Biochemist: Which surface of the target, a bacterial EthD domain-containing protein, does this nanobody cover?

The target: MIKMIFCLRRKPGLTREEFQRYWLEEHAPKVRAAVEKIGMVRYVQSHSHDSAMGAAAARARGTADEYDGVMEGWWESEEQARAAFVANGPDAALMLLDDERRFIDLERSTIFMTREHVIF

The starting nanobody: EVQLVESGGGLVQAGGSLRLFCAASGFTVSSYTMAWLRQAPGKRREWVALITPDGTTRYADSVKDRFTISRDNAKNTVSLQMNSLKPEDTAIYFCARNELVFFDLWGQGTQVTVSS

Predicted starting complex, target first:
């Protein structure tokens, strides 16, 4: 199983609340409608929120500026992901990217692939 | 450096034909799914055709039976034969490479204009 991590920053001019509302209420239904076409087997949004615990942890470590949220998407394999794209045409992928450009500052966001190691 | 360069665009009368070419450098086209996409004025970019490494082809319904995607492995090119052209086929046409669920490499685009 492979996992994509997408760490998101909102477009200039949006509040975090506006960004997270669009992400959950407008974008997520589009992902759900496209899930089988893009071959994704699980999709999770983690929305950043103000927290004294989070702020303290970040200060203690001197970490970089936080993101406005994290998306996690899973595929069974790279082969399965490619096959789904070919079988369903690229329209779902193009539509999702167009929608992301509406609310995500892509140049300040980060995508990377991971493999999970469960420790406990 | 990886690159895609389209050519063959131009002005053509309705009912006519045109062939677009996409030259790739820095990678082997037969190792990837390659696609043609287009963007008409004021419209969203849409896919037109794709060809997989094993040679499977797929087409958007709007161009099925009129357009043919093909690949020349010796020249490392992908082409799009466009027949029975209509004014609604007027667009900038792009060649793109697919990686996983993304188009990660694009050409500059070539203009196709179909006059009535």
């Amino acid at each position: 199983m492979i996992k994509m991590i997408f760490c998101l920053r909102r477009k200039p001019g949006l509040t975090r609340e506006e960004f997270q509302r669009y992400w959950l209420e407008e974008h997520a239904p589009k992902v759900r409608a496209a899930v089988e076409k893009i071959g994704m087997v699980r999709y999770v949004q983690s929305h950043s929120h103000d927290s004294a615990m989070g702020a303290a942890a970040a200060r203690a470590r001197g970490t970089a500026d936080e993101y406005d949220g994290v998306m996690e998407g899973w595929w069974e394999s790279e082969e399965q992901a490619r096959a789904a794209f070919v079988a369903n045409g690229p329209d779902a992928a193009l539509m999702l990217l167009d929608d992301e450009r509406r609310f995500i500052d892509l140049e300040r966001s980060t995508i990377f692939m991971t493999r999970e190691h469960v420790i406990f | 450096e990886v690159q895609l360069v389209e050519s063959g665009g131009g002005l053509v009368q309705a009912g006519g034909s045109l062939r677009l070419f996409c030259a790739a450098s820095g990678f082997t086209v037969s190792s990837y799914t390659m696609a043609w996409l287009r963007q008409a004025p004021g419209k969203r970019r849409e896919w037109v055709a794709l060809i997989t490494p094993d040679g499977t082809t797929r087409y958007a319904d709007s161009v099925k039976d009129r357009f043919t995607i093909s690949r020349d492995n010796a020249k490392n090119t992908v082409s799009l034969q466009m027949n029975s052209l209509k004014p609604e086929d007027t667009a900038i046409y792009f060649c793109a490479r697919n990686e996983l669920v993304f188009f990660d490499l694009w050409g500059q685009g070539t203009q196709v204009t179909v006059s009535s």

Structural biologist: A mostly helical patch, where the target's hydrophobic Phe85, Val86, Pro90 and Leu94 lie among charged residues such as Arg82, Asp91 and Asp98. The nanobody covers it with CDR2, CDR3 and part of its framework. Numbering is sequential along each chain, with no antibody scheme. All structures and effects here are computed, not measured.

Biochemist: If p.Thr52Tyr in CDR2 and p.Leu100Tyr and p.Val101Arg in CDR3 go into the binder, is the complex more or less stable?

Structural biologist: Much less stable, by prediction. The original residues touch target Val86, Glu78, Trp75 and Ala81. The larger replacements may crowd that surface, but no reliable binding mode emerges to show it.

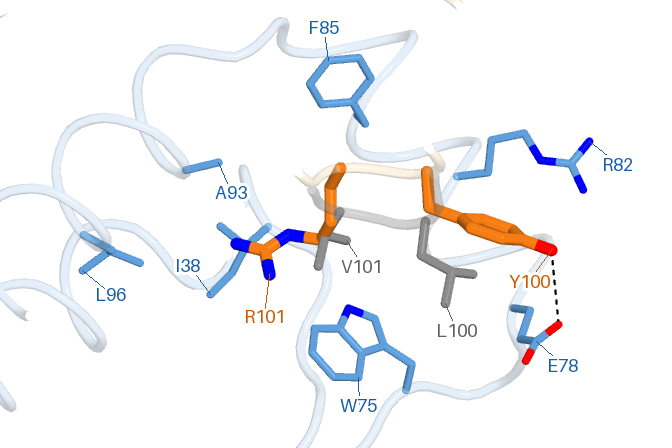
p.Val101Arg and p.Leu100Tyr near target Trp75, Glu78 and Phe85, with old side chains gray, new ones orange and target residues blue. Each close-up shows one of several predicted models, with close polar atoms joined by dashes; the text counts only contacts that most of the models share.

Biochemist: Suppose the starting CDR3 carries p.Val101Ala and p.Phe103Tyr. Is it a poorer binder?

Structural biologist: No, it is predicted to be about as good. Ala101 keeps target Trp75 but loses Ala81. Tyr103 retains phenylalanine's contacts with target Phe85, Pro90 and Leu94, adds Ala93 and hydrogen-bonds to Pro90's backbone. Gain and loss may cancel, and the starting sequence stays.

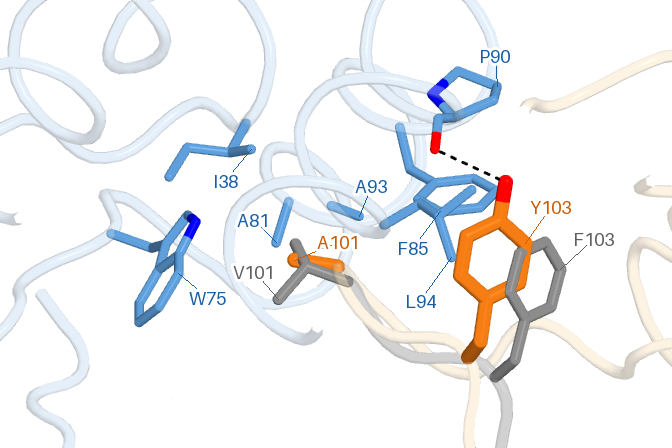
p.Phe103Tyr and p.Val101Ala with target Trp75, Ala81 and Pro90.

Biochemist: What happens to binding with p.Asn98Met and p.Phe102Met in CDR3?

Structural biologist: Predicted binding weakens. Met98 meets target Phe85 as asparagine does, but Met102 loses the ring's contact with target Met4. Binder Glu99 also loses its salt bridge to target Arg82, suggesting an unsettled loop.

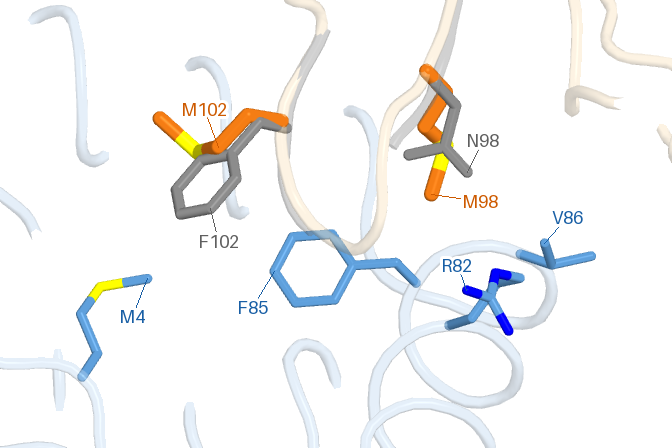
p.Asn98Met and p.Phe102Met with target Met4 and Phe85.

Biochemist: Does a variant with p.Asn98Ile and p.Phe103Tyr outperform the starting design?

Structural biologist: It does in the predictions, becoming the best design so far. Ile98 replaces a polar amide against target Phe85, plausibly a better match for that ring. Tyr103 again adds target Ala93 and the Pro90 hydrogen bond, while framework Arg45 reaches target Leu94. Both mutations carry forward, though neither is tested alone.

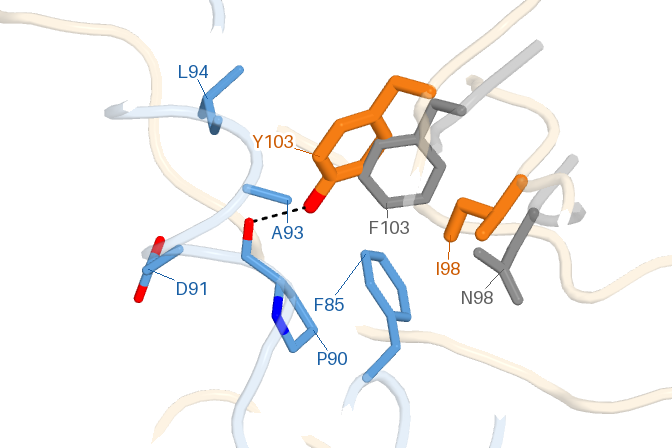
p.Phe103Tyr and p.Asn98Ile with target Phe85, Pro90 and Ala93.

Biochemist: Do p.Arg58Lys in CDR2 and p.Tyr103Phe compromise binding relative to that design?

Structural biologist: Yes, severely, in the model. Lys58 keeps arginine's hydrogen bond to the target backbone at Ala87 but not at Val86. Phe103, lacking the hydroxyl, gives up target Ala93 and the Pro90 bond. Lost backbone anchoring may explain the drop.

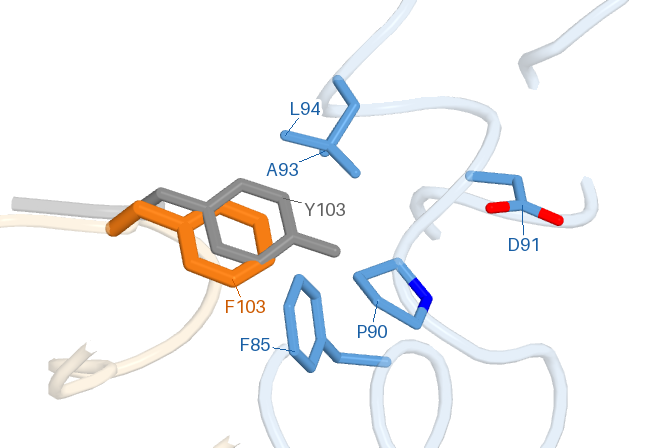
p.Tyr103Phe with target Phe85, Pro90 and Ala93.

Biochemist: Do p.Thr33Asp in CDR1, p.Asp54Glu in CDR2 and p.Arg58Lys make a better or worse binder?

Structural biologist: A better one, computationally, and all three carry forward. Thr33 only grazes target Val86 and Asp54 has no stable partner, whereas Asp33 and the longer Glu54 both form salt bridges with target Arg82, which binder Glu99 releases. Framework Arg44 and Arg45 gain bridges to target Asp91 and Asp98, respectively. Charge pairing probably outweighs Lys58's looser hold on target Val86 and Ala87.

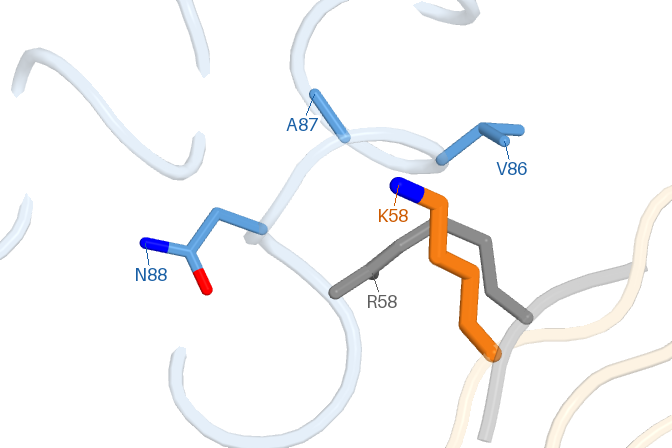
p.Arg58Lys with target Val86 and Ala87.

Biochemist: With p.Val101Tyr and p.Tyr103Val added, is the complex more or less stable?

Structural biologist: Far less stable, as modelled. Val101 rests against target Ala81 and Phe85, but tyrosine merely brushes Phe85. Val103 seems too short to replace the ring, skimming target Pro90 and Leu94 without the hydrogen bond. The new framework salt bridges disappear too.

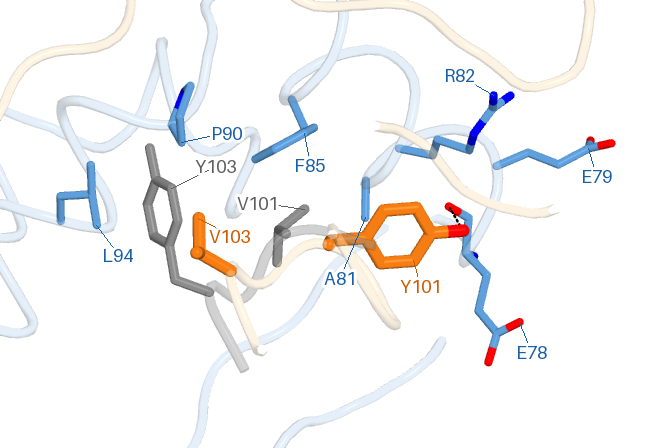
p.Val101Tyr and p.Tyr103Val with target Ala81, Phe85 and Pro90.

Biochemist: Suppose p.Leu100Gly and p.Tyr103Phe are present instead. Does the binder become poorer?

Structural biologist: Yes, much poorer by prediction. Glycine gives up leucine's contact with target Glu78 and may loosen the loop. Phe103 keeps the main ring contacts but again loses target Ala93 and the Pro90 hydrogen bond.

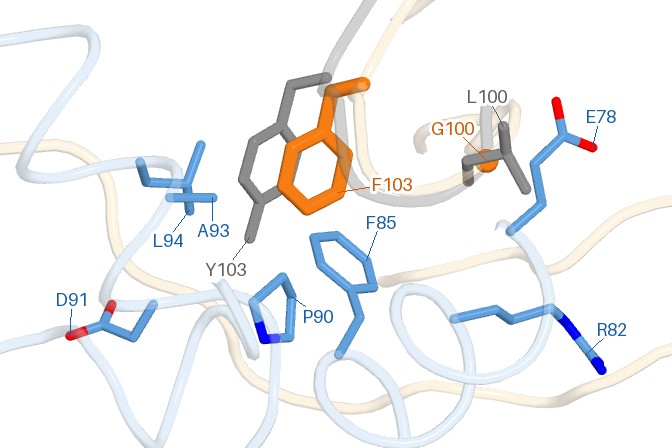
p.Tyr103Phe and p.Leu100Gly with target Glu78 and Pro90.

Biochemist: What happens if we go with p.Lys58Ser and p.Tyr103Asp?

Structural biologist: Computed binding gets much weaker, with no dependable placement of the nanobody. Lys58 has little contact to lose, so I suspect Asp103, which would put a charge among the target's hydrophobic Phe85, Pro90 and Leu94.

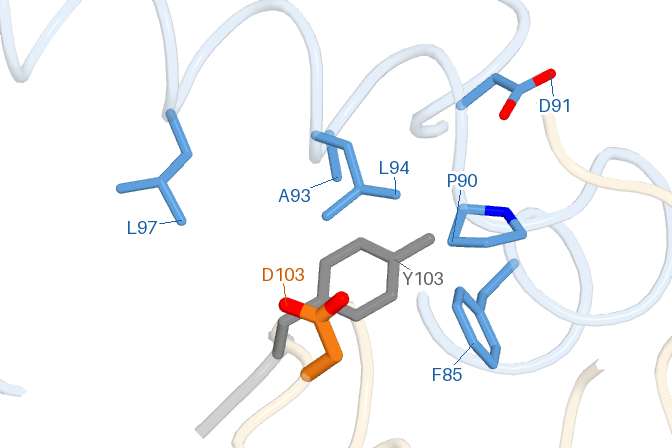
p.Tyr103Asp with target Phe85, Pro90 and Leu94.

Biochemist: Does a variant with p.Thr52Arg and p.Phe102Leu beat the best design so far?

Structural biologist: No, it is predicted to fall far short. Arg52 still contacts target Val86, but binder Asp33 loses its bridge to target Arg82, perhaps disturbed by the added positive charge. Leu102 leaves target Met4 and only grazes Phe85.

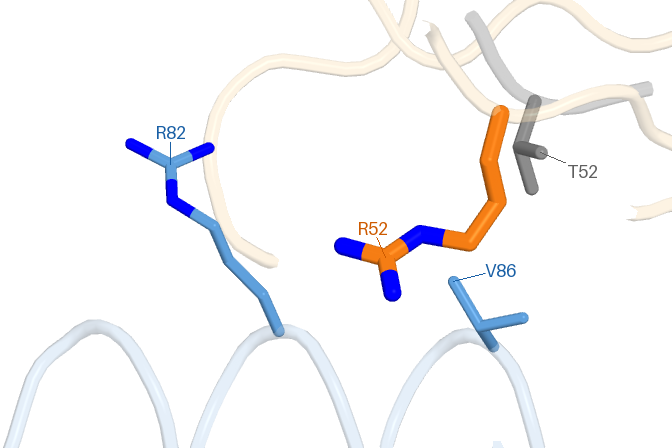
p.Thr52Arg with target Arg82 and Val86.

Biochemist: Do p.Glu54Asp and p.Tyr103Met compromise binding?

Structural biologist: Yes, heavily, in the predictions. Asp54, a methylene shorter, no longer bridges to target Arg82. Met103 keeps target Pro90 and Leu94 but loses Phe85, Ala93 and the hydrogen bond, so hydrophobicity alone seems insufficient there.

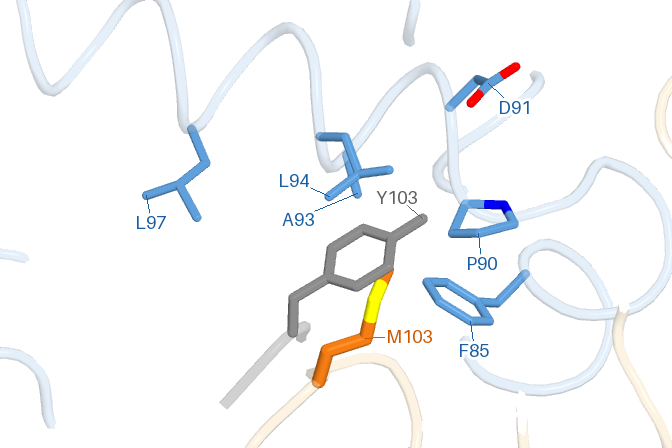
p.Tyr103Met with target Phe85, Pro90 and Leu94.

Biochemist: Is the binder better or worse with p.Asp33Tyr, p.Lys58Leu and p.Tyr103Val?

Structural biologist: Far worse, as computed. The mutations remove an acidic partner of target Arg82, a lysine lightly touching target Val86 and Ala87, and the ring against target Pro90. The resulting complex is too uncertain to apportion blame.

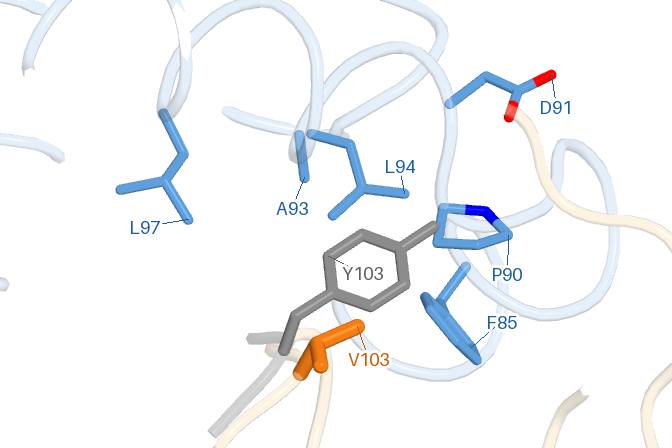
p.Tyr103Val with target Phe85, Pro90 and Leu94.

Biochemist: If p.Ile98Val and p.Tyr103Val go in, does the complex gain or lose stability?

Structural biologist: It is predicted to lose a great deal. Val98 still meets target Phe85, but Val103 retains only target Leu94, and the framework bridges to target Asp91 and Asp98 vanish. Losing the tyrosine is the likelier cause.

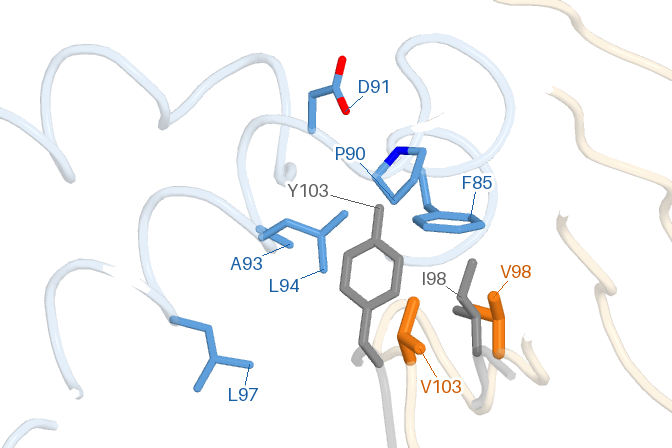
p.Tyr103Val and p.Ile98Val with target Phe85 and Leu94.

Biochemist: Suppose we have p.Ile98Leu and p.Leu100Ile. Is that a poorer binder?

Structural biologist: Yes, the model ranks it lower. Leu98 preserves contact with target Phe85, but Ile100 trades firm contact with target Glu78 for glancing ones with Glu78, Ala81, Arg82 and Phe85. These are isomer swaps, so side-chain shape appears to matter.

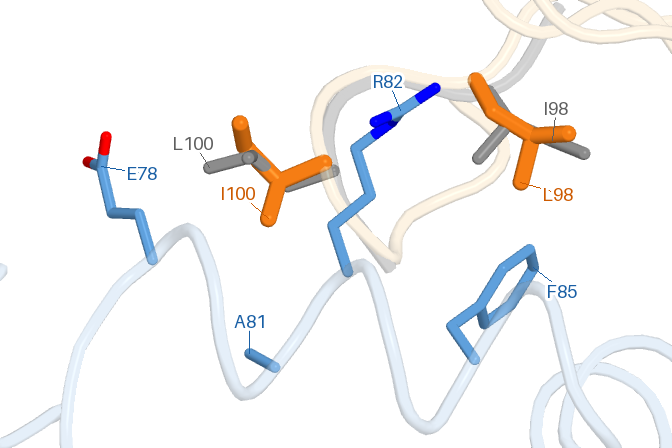
p.Leu100Ile and p.Ile98Leu with target Glu78 and Phe85.

Biochemist: What do p.Leu50Tyr in CDR2, p.Leu100Lys and p.Tyr103Asp do to binding?

Structural biologist: Predicted binding drops sharply, and no trustworthy arrangement emerges. The leucines being replaced lie against target Val86 and Glu78. Lysine could in principle pair with Glu78, but Asp103 again brings charge to a hydrophobic site.

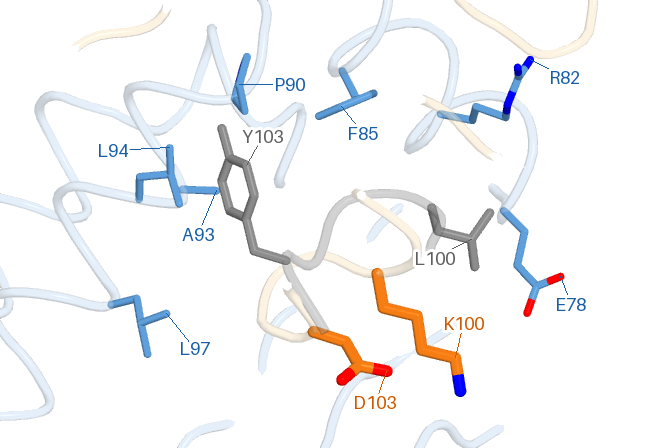
p.Tyr103Asp and p.Leu100Lys with target Glu78, Phe85 and Leu94.

Biochemist: Does a variant with p.Leu50Val and p.Lys58Val outperform the best design so far?

Structural biologist: No, it underperforms badly in the model. Val50 shifts from target Val86 to Pro90, while Val58 settles against Val86. Framework Trp47 loses its backbone hydrogen bond with target Asp91, and binder Tyr103 loses target Ala93, suggesting the disturbance spreads.

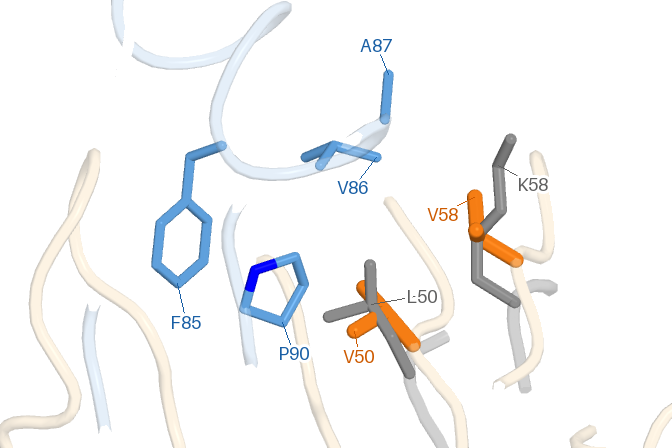
p.Leu50Val and p.Lys58Val with target Val86 and Pro90.

Biochemist: Do p.Asp33Ile and p.Phe102Trp compromise binding?

Structural biologist: Yes, by prediction. Trp102 keeps target Met4 and adds Trp75, but Ile33 can only lean against target Arg82 where aspartate pairs with its charge. Framework Arg44 also loses target Asp91 and Met95. The larger ring apparently cannot compensate.

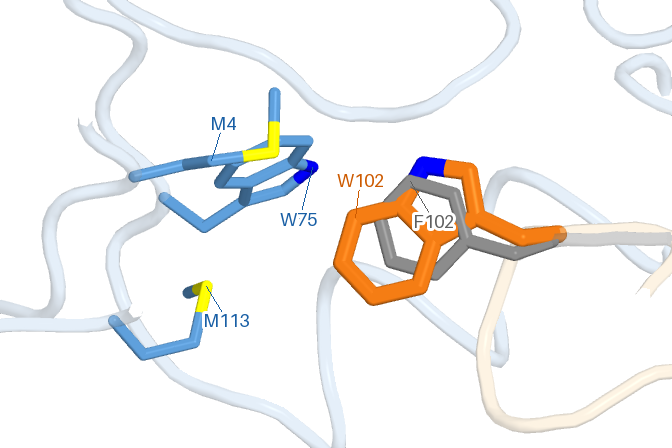
p.Phe102Trp with target Met4 and Trp75.

Biochemist: Do p.Leu100Met and p.Val101Ala give a better or worse binder?

Structural biologist: A better one in the predictions, and both carry forward. Met100 keeps target Glu78, Ala101 keeps target Phe85 while releasing Ala81, and binder Phe102 now reaches target Trp75. A flexible side chain beside a small one may let the loop settle, though the earlier design with Ala101 shows no gain.

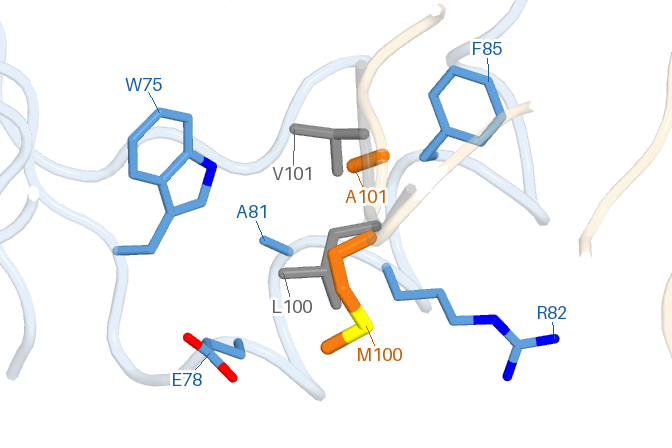
p.Val101Ala and p.Leu100Met with target Trp75, Glu78 and Phe85.

Biochemist: If p.Leu50Met and p.Thr52Ser go into that design, is the complex more or less stable?

Structural biologist: Less stable, as computed. Met50 extends from target Val86 to Phe85 and Pro90, but Ser52, lacking threonine's methyl, loses Val86 and only brushes target Arg82. That loss may outweigh the broader contact.

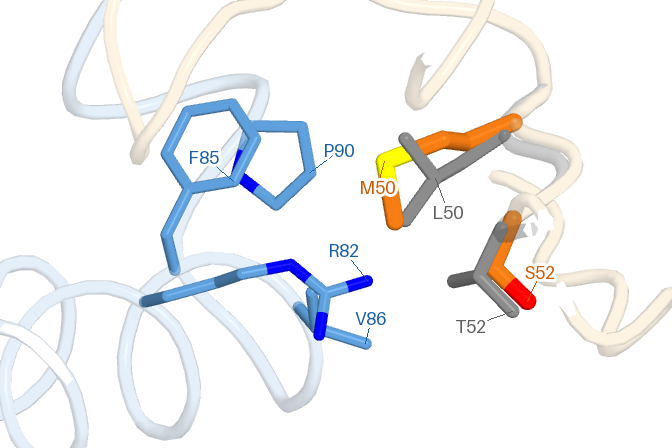
p.Leu50Met and p.Thr52Ser with target Arg82, Val86 and Pro90.

Biochemist: Which design is best overall?

Structural biologist: The one with p.Thr33Asp, p.Asp54Glu, p.Arg58Lys, p.Asn98Ile, p.Leu100Met, p.Val101Ala and p.Phe103Tyr. It is predicted to bind far better than the start, with a confidently modelled interface.

Its sequence: EVQLVESGGGLVQAGGSLRLFCAASGFTVSSYDMAWLRQAPGKRREWVALITPEGTTKYADSVKDRFTISRDNAKNTVSLQMNSLKPEDTAIYFCARIEMAFYDLWGQGTQVTVSS

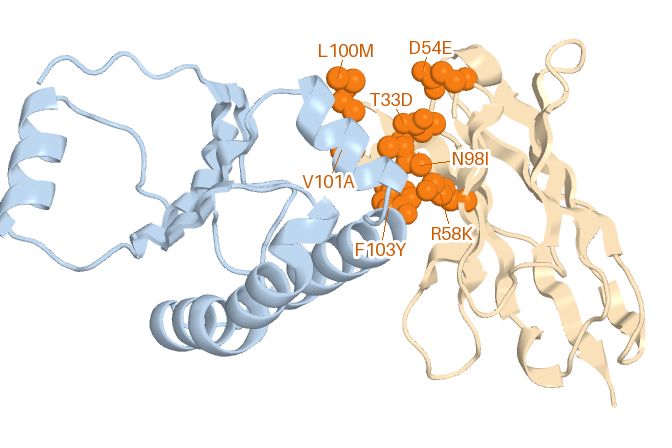
The final complex, with the target pale blue, the binder pale orange and side chains that differ from the start as orange spheres.

Biochemist: So what does this target want from a binder?

Structural biologist: The predictions favor tyrosine at binder position 103, its ring among target Phe85, Pro90 and Leu94 and its hydroxyl available to Pro90's backbone. Every design replacing it fares far worse, though always with other mutations present. They also favor binder Asp33 and Glu54, acids that reach target Arg82.

In CDR3, they favor hydrophobic Ile98 and small Ala101 against target Phe85, flexible Met100 against target Glu78, and aromatic Phe102 against target Met4 and Trp75. Binder Leu50 and Thr52 cover target Val86, while framework Trp47 meets target Pro90, and framework Arg44 and Arg45 pair with target Asp91 and Asp98.

With the caution that mutations come in groups, the predictions argue against charged or non-aromatic residues at binder position 103, bulky ones at 52 or 101, and losing the acids around target Arg82.